# Fitting a minibinder to an archaeal peptidyl-tRNA hydrolase

A lone tryptophan sits among the helices of this binding site, with small alanines, greasy side chains and several positive charges for company. The site belongs to an archaeal peptidyl-tRNA hydrolase, an enzyme that frees tRNA from unfinished peptides. Every structure and binding effect here is computed, not measured.

The target: MRWATSWSCFGRAHSCYGCCSQWTCPTPRPSQESRPMSSSSDSATLAVLVRQDLGMSAGKIAAQTAHAAVACSLKARKEASALFARWRSEHGRIVVLGVEDLEALEVHLEDAQAHRLVHHAVSDAGRTEVAPGTVTVLGIGPAPSSVLEVLVGRLEAL

The starting 65-residue binder: MDARRIRDQIVFDYDDDDDDDFDLVRELVYILLELLRRRGIKNVRISLSRDKDRGRITLVIVYTR

The predicted pose of the binder on its target:
Amino acid sequence: MRWATSWSCFGRAHSCYGCCSQWTCPTPRPSQESRPMSSSSDSATLAVLVRQDLGMSAGKIAAQTAHAAVACSLKARKEASALFARWRSEHGRIVVLGVEDLEALEVHLEDAQAHRLVHHAVSDAGRTEVAPGTVTVLGIGPAPSSVLEVLVGRLEAL
Amino acid sequence: MDARRIRDQIVFDYDDDDDDDFDLVRELVYILLELLRRRGIKNVRISLSRDKDRGRITLVIVYTR
């Protein structure tokens, strides 16, 4: 479920809200099981962690996700070029995950730093939905998918 | 509560005349639009522009709440 993108829309219409349907408890995706770390076949993923306590709309989440994805990708091209190239050749897989609050997000920031992963924390400039300077999302990666599974695999897919 | 249209703008600096950064961001926009499409999100538009003279890439995200 967490990294598996084999997806079924049981009981959900494709147009069910006109907003981000990941907030309406979509059916669990079949899990793409954590694979053994023999590593030469490991894929690369970019994770975007979204603070759920902020109550951001789907559009705001999309905007903050775009910011994190671009920032992480530009940074990875310079700092982690082999991982970046693999990620790009694998069609730039992005997963969007929920975290409860700022404290939880900071734990993941510390994990990314300890593992020397590319990351970028996004602060909002004071749009109507959140206060100025509010950290809203954290991008981690592109990074080996097996590493991300260990670090953020417990988080709910959005 | 209203269905107000919101325009978020994000600006990135990139190296002068390096089209590869712009190509990467354009690829990312396609990836992000597909992600939105798969989730049935229809009230979000993403546009991309470049100012080569200033070395800037601008992403504009327009959505309703």

Each design changes the running best and replaces it only if predicted to be better. Changes are always in the binder, and the residues they touch are the target's.

## Q9T and L36F

Strand residue Q9 grazes R127, and helix residue L36 rests on A62. With Q9T and L36F, would binding get stronger?

Yes, it is predicted to, and both changes carry forward. T9 makes no steady contact, while F36 reaches T65 as well as A62, and the binder shifts. The ring may cover this small-residue patch more fully, though neither change is tested alone.

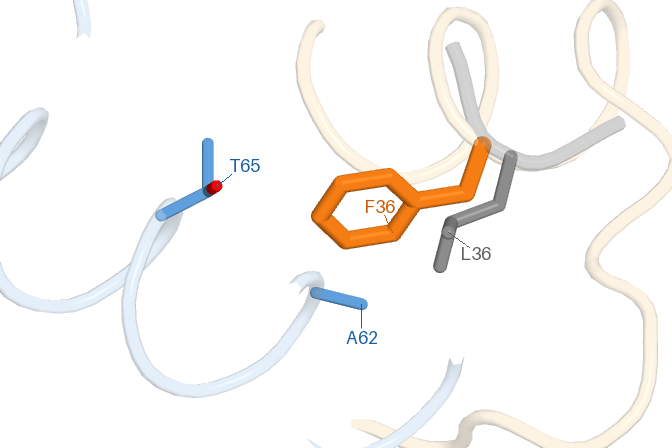
L36F beside A62 and T65, with the old side chain gray, the new one orange and target residues blue. These views use one predicted model apiece and draw its polar contacts as dashes; only those that persist from model to model count as bonds in the text.

## D17V and Y63W

Loop residue D17 has no steady partner, and strand residue Y63 lies against G59, K60 and A63. Would D17V with Y63W hurt the binder's grip?

No, the predicted grip improves, making this the running best. V17 brushes L74, while W63 keeps the tyrosine's partners, adds T128 and hydrogen-bonds to E129. The pose shifts, and the binder's Y14 gains a hydrogen bond to H67. Any of these could contribute.

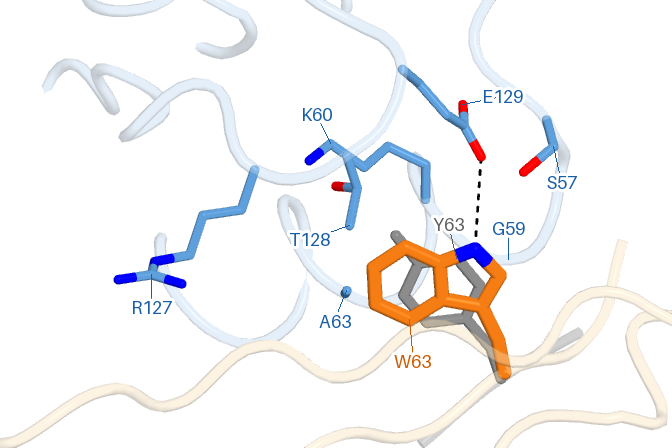
Y63W among G59, K60, A63, T128 and E129.

## D20E and L28I

In the helix, D20 barely reaches R77, and L28 sits against V70 and W87. Do D20E and L28I compromise recognition?

No, modelled recognition is about the same, so the running best stands. E20 forms a salt bridge with R77, and I28 adds A69 and S73. The binder's D18 and D21 already pair with R77, so another acid may add little.

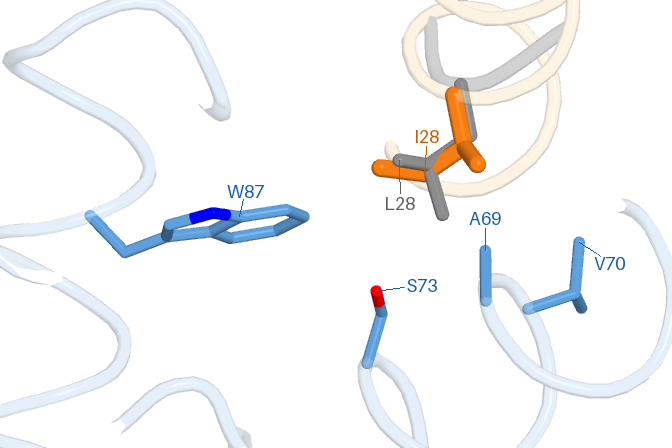
L28I with A69, V70, S73 and W87.

## I10E and L24F

Strand residue I10 skims K60, A63, Q64 and D124, while helix residue L24 meets S73, F84 and R88. What do I10E and L24F do to binding?

Very little, by prediction. E10 pairs with K60 and hydrogen-bonds to T128, but sits near the negative D124. F24 reaches W87 as the binder's L28 loses it. Gains and costs may cancel.

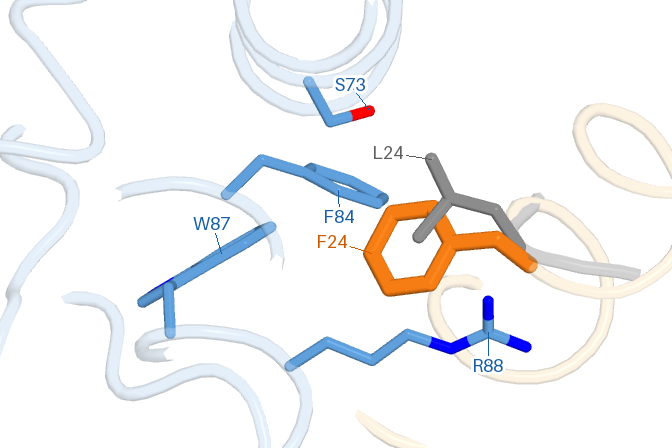
L24F with S73, F84, W87 and R88, the old binder overlaid on the new pose.

## I10E and I31D

I10 again starts with only glancing contacts, and helix residue I31 grazes H91, G92 and I94. After I10E and I31D, does the binder attach better?

No, it is expected to attach about as before. E10 again finds both K60 and the like-charged D124, and D31 only brushes H91. Position 31 seems peripheral enough to accept a charge.

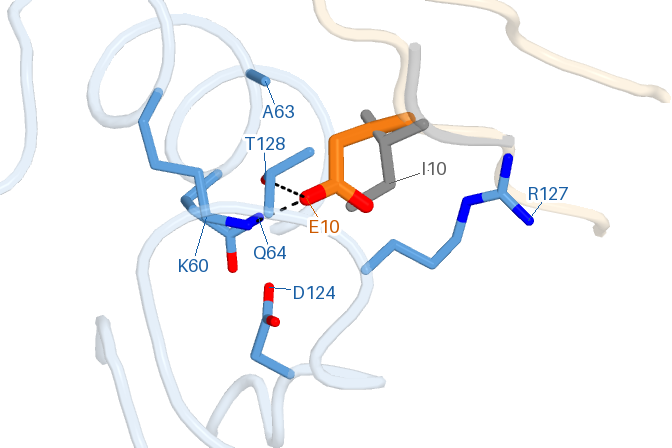
I10E near K60, A63, D124 and T128.

## Y14M and V44F

On the strands, Y14 hydrogen-bonds to H67 and lies against H67, V70 and L74, while V44 touches A62. Is the Y14M, V44F variant worth synthesizing for tighter binding?

No, it is predicted to bind far worse. M14 retains V70 and L74 but loses H67, having neither ring nor hydroxyl. F44 finds no partner beyond A62. Losing the histidine contact is a plausible cause, as is crowding by the phenylalanine.

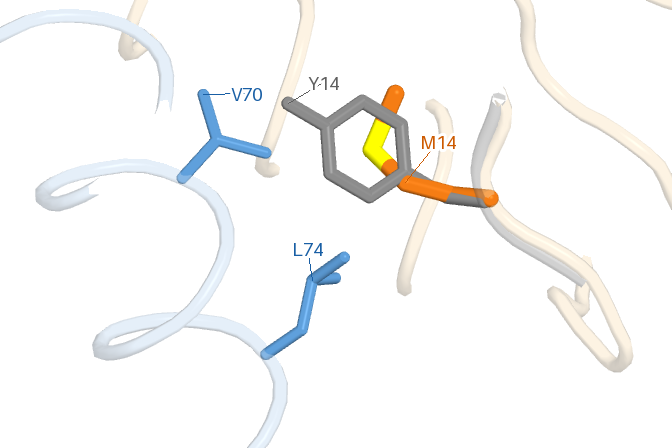
Y14M beside V70 and L74, the old binder overlaid on the new pose.

## I10M and L28V

I10 lightly touches the patch around Q64, and L28 contacts V70 and W87. If the binder carried I10M and L28V, would binding strengthen?

No, computed binding stays about level. In a shifted pose, M10 settles on Q64, and V28 keeps both partners and adds A69. A smaller branched hydrocarbon apparently serves at position 28.

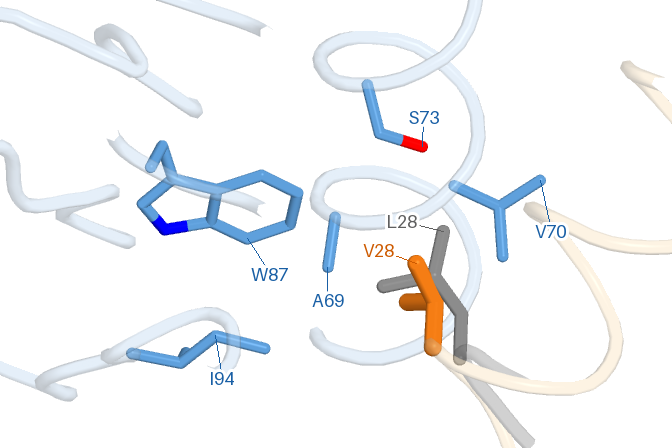
L28V with A69, V70 and W87.

## D8F and Y14T

Strand residue D8 touches T128 and lies near the like-charged E129, while Y14 spans H67, V70 and L74. Would D8F with Y14T hurt the grip?

Yes, the predicted grip weakens. The pose shifts, F8 lands on A63, and T14 has no steady contact. Threonine is probably too short to replace tyrosine, and removing an unfavorable charge pair does not rescue the design.

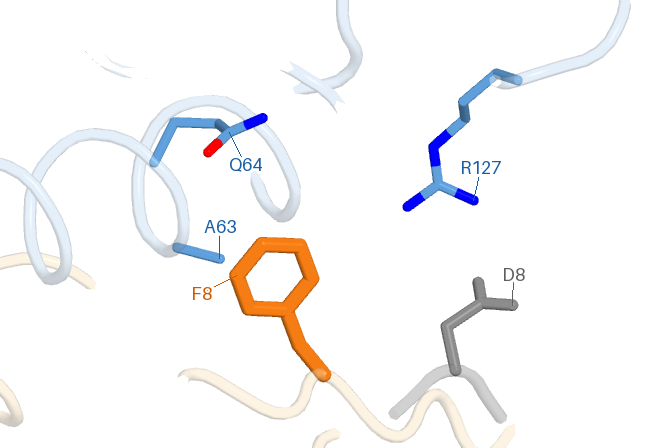
D8F near A63, Q64 and R127, the old binder overlaid on the new pose.

## D18E and L24Q

Loop residue D18 forms a salt bridge with R77, and L24 meets S73, F84 and R88. Do D18E and L24Q compromise recognition?

No, predicted recognition is essentially unaffected. The binder shifts, E18 preserves the bridge, and Q24 retains only F84. The charge at 18 may matter more than its reach, and position 24 seems to tolerate polarity.

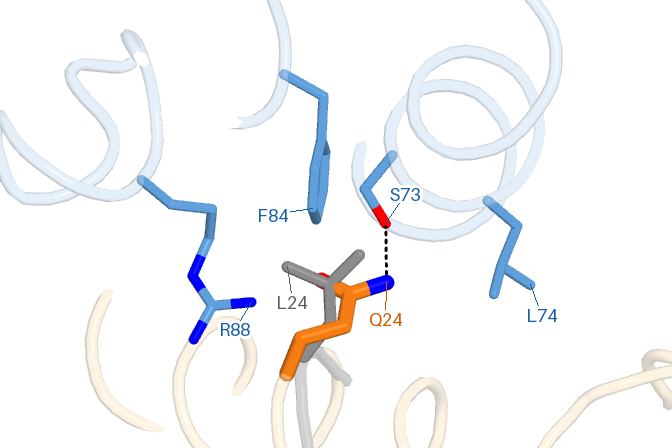
L24Q near S73, F84 and R88, the old binder overlaid on the new pose.

## L28I and F36N

L28 lies on V70 and W87, and F36 covers A62 and T65. How do L28I and F36N affect binding?

They impair it greatly in the model. I28 trades W87 for A69, while N36 touches A62 and hydrogen-bonds to T65. The pose shifts, and the binder's Y14 loses its hydrogen bond to H67. Since L28I was tolerated earlier, suspicion falls on asparagine, whose hydrogen bond may poorly replace hydrophobic cover.

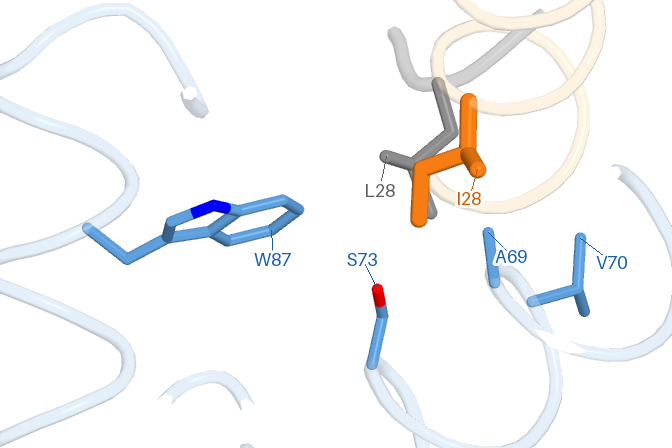
L28I near A69, V70, S73 and W87.

## D21E and L32N

In the helix, D21 touches L74 and pairs with R77 and K78, while L32 nestles against A66, A69 and I94. After D21E and L32N, does the binder attach better?

No, it is predicted to attach less well. E21 keeps L74 and R77 but loses K78, and N32 retains only A66. An amide probably suits this nonpolar patch badly, though the lost salt bridge may also count.

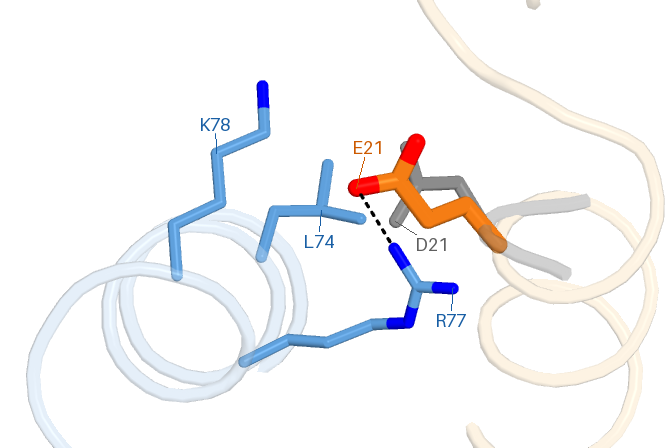
D21E with L74, R77 and K78.

## I46K and I61V

On the strands, I46 grazes A66 and I61 rests on A63. Would the I46K, I61V variant be worth making for tighter binding?

No, it is expected to bind worse. K46 has no steady contact, while V61 keeps A63. These small contact differences explain little; lysine might disturb the binder's own hydrophobic packing.

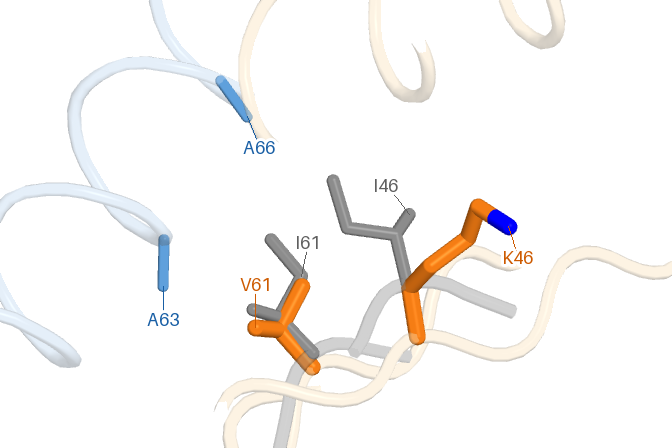
I61V and I46K near A63 and A66.

## L24A and V44T

L24 contacts S73, F84 and R88, and V44 sits against A62. Would L24A with V44T make binding stronger?

No, predicted binding hardly moves. A24 still touches F84, and T44 only skims G59 and A62. Position 24 evidently needs little bulk, and threonine may pass at 44 because it is shaped like valine.

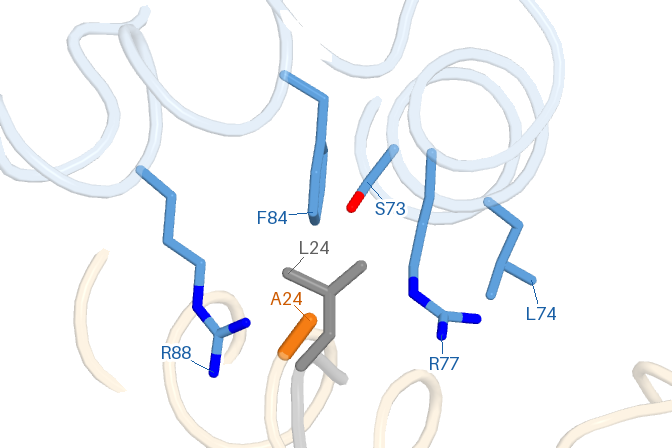
L24A near S73, F84 and R88.

## D21T and I41V

D21 touches L74 and bridges to R77 and K78, while loop residue I41 leans on A58. Would D21T with I41V hurt the grip?

Yes, the modelled grip is much weaker. V41 keeps A58, but T21 offers only a hydrogen bond to R77. The pose shifts, and the binder's L24 and V25 lose S73 and L74, respectively. The missing negative charge is the likelier cause.

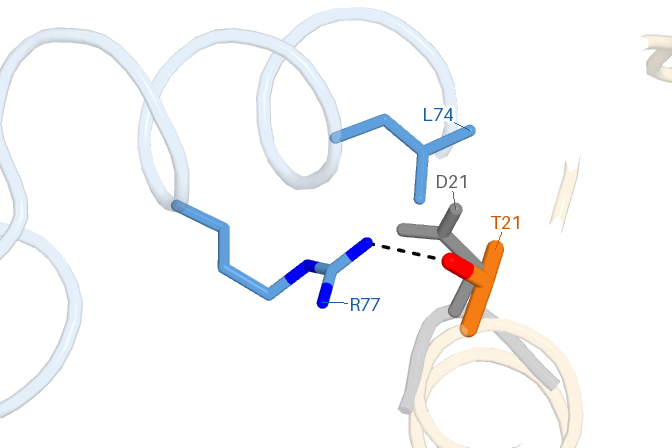
D21T beside L74 and R77, the old binder overlaid on the new pose.

## V25K and F36W

Helix residue V25 lies against V70 and L74, and F36 against A62 and T65. Do V25K and F36W compromise recognition?

Yes, severely, according to the prediction. K25 barely reaches L74, W36 loses T65, and the binder's Y14 lets go of H67. Lysine puts a charge against a greasy surface, and tryptophan may be too bulky; either could be responsible.

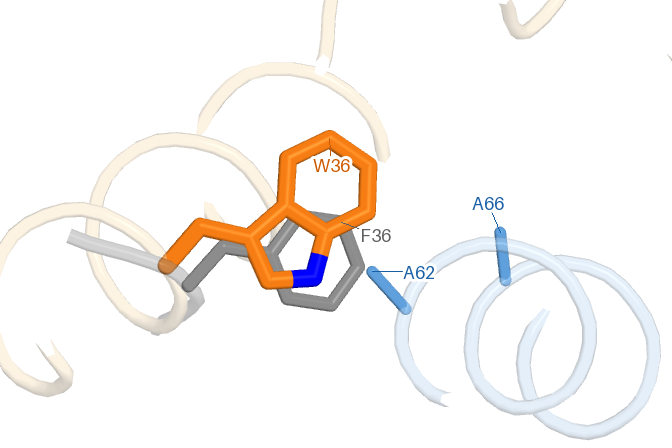
F36W near A62 and A66, the old binder overlaid on the new pose.

## D20A and F36L

D20 only grazes R77, and F36 covers A62 and T65. What do D20A and F36L do to binding?

They have no clear predicted effect. A20 still grazes R77, and L36 keeps only A62. The acid at 20 looks dispensable, and leucine's adequacy here cautions against crediting the first design's gain to phenylalanine alone.

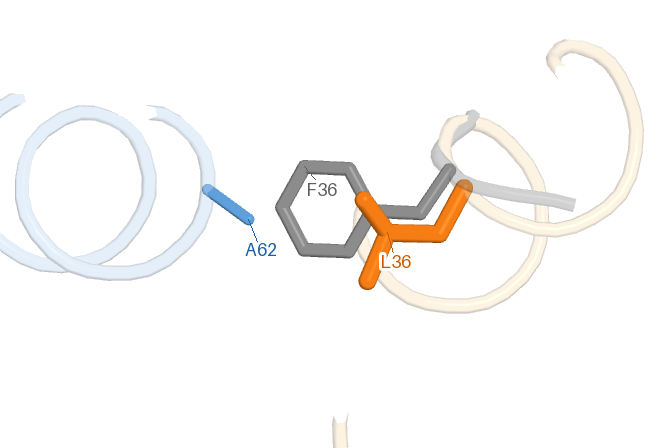
F36L beside A62.

## L28I and I61V

L28 touches V70 and W87, and I61 touches A63. After L28I and I61V, does the binder attach better?

No, about as before in the model. Both new residues keep those partners despite a shifted pose, as suits such conservative swaps. With I61V tolerated here, I46K becomes the likelier cause of that earlier pair's decline.

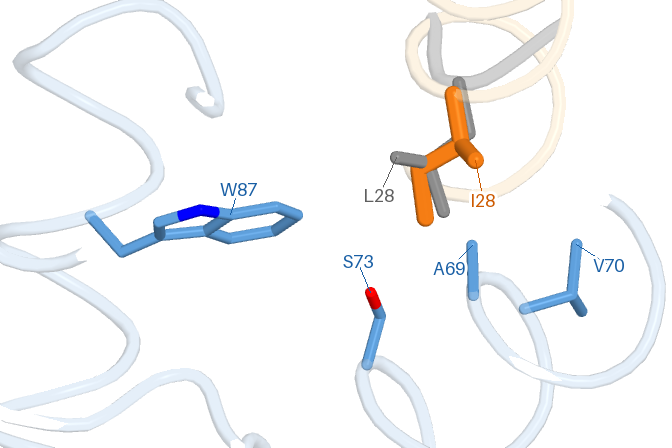
L28I near A69, V70, S73 and W87.

## D18M and L59F

D18 pairs with R77, and strand residue L59 just brushes V70. Is the D18M, L59F variant worth synthesizing for tighter binding?

No, its predicted binding is far worse. M18 has no steady contact. F59 presses on V70, while the binder's V25 loses V70 and its Y14 loses H67. The ring may displace its neighbors, and the lost salt bridge could add to the cost.

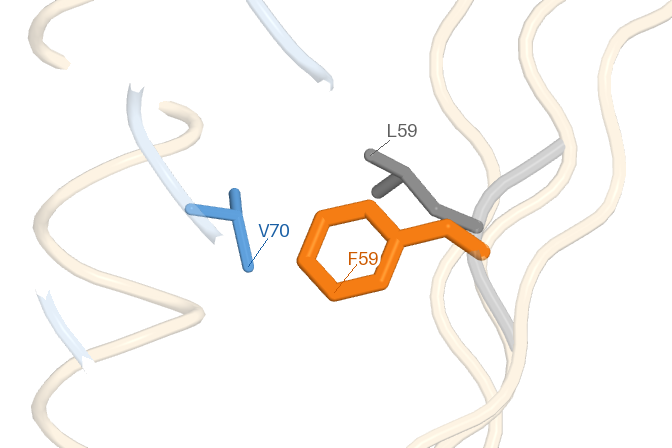
L59F beside V70.

## I61V and W63Y

I61 rests on A63, while W63 contacts G59, K60, A63 and T128 and hydrogen-bonds to E129. With I61V and W63Y, would binding get stronger?

No, it is predicted to stay about the same. V61 keeps A63, and Y63 preserves every partner but T128. Either hydrogen-bonding aromatic seems to fit, so tryptophan alone may not explain the second design's gain.

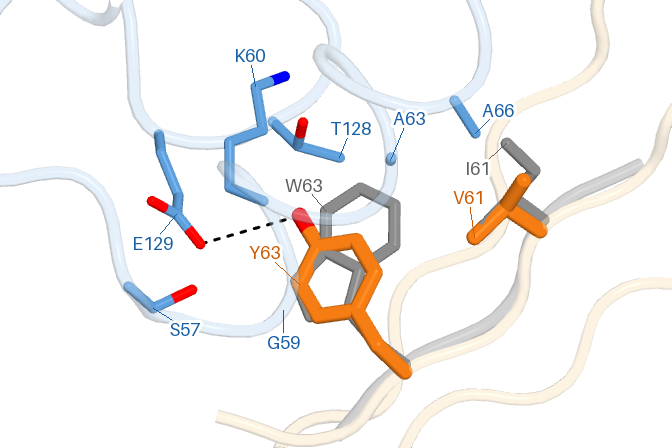
W63Y and I61V near G59, K60, A63 and E129.

## What this target wants

The best design overall is the second, carrying Q9T, D17V, L36F and Y63W. It is predicted to bind far better than the start, with a confidently modelled interface.

Its sequence: MDARRIRDTIVFDYDDVDDDDFDLVRELVYILLELFRRRGIKNVRISLSRDKDRGRITLVIVWTR

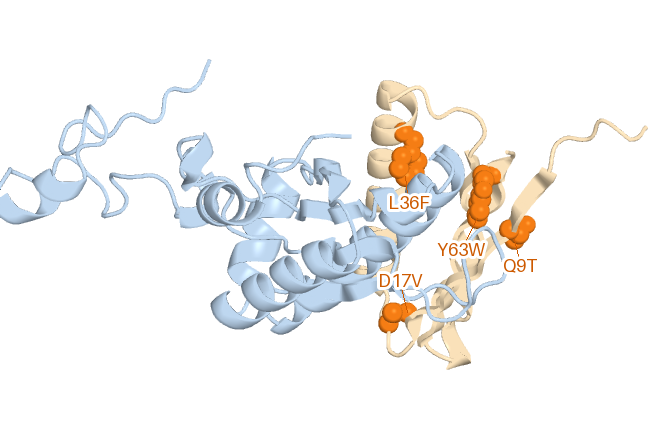
The final complex, with the target pale blue, the binder pale orange and the changed side chains as orange spheres.

Changes came in pairs, so lessons about single positions are inferences. The predictions favor hydrophobic cover along the target's helix from A62 to L74: valine at binder position 25, a branched hydrocarbon at 28, leucine at 32, and phenylalanine or leucine at 36. They favor tyrosine at 14, since every design noted to lose its hydrogen bond to the target's H67 fares worse.

Around that core, they favor an acid at binder position 18 for the target's R77, aspartate at 21 for R77 and K78, and tryptophan or tyrosine at 63, lying over G59 and reaching E129. Binder positions 10, 20, 24 and 31 look forgiving, and extra contacts there bring no predicted gain.

The predictions argue against removing the acids at 18 and 21, placing lysine at 25 or 46 or asparagine at 32 or 36, and forcing in larger rings, whether tryptophan at 36 or phenylalanine at 44 or 59.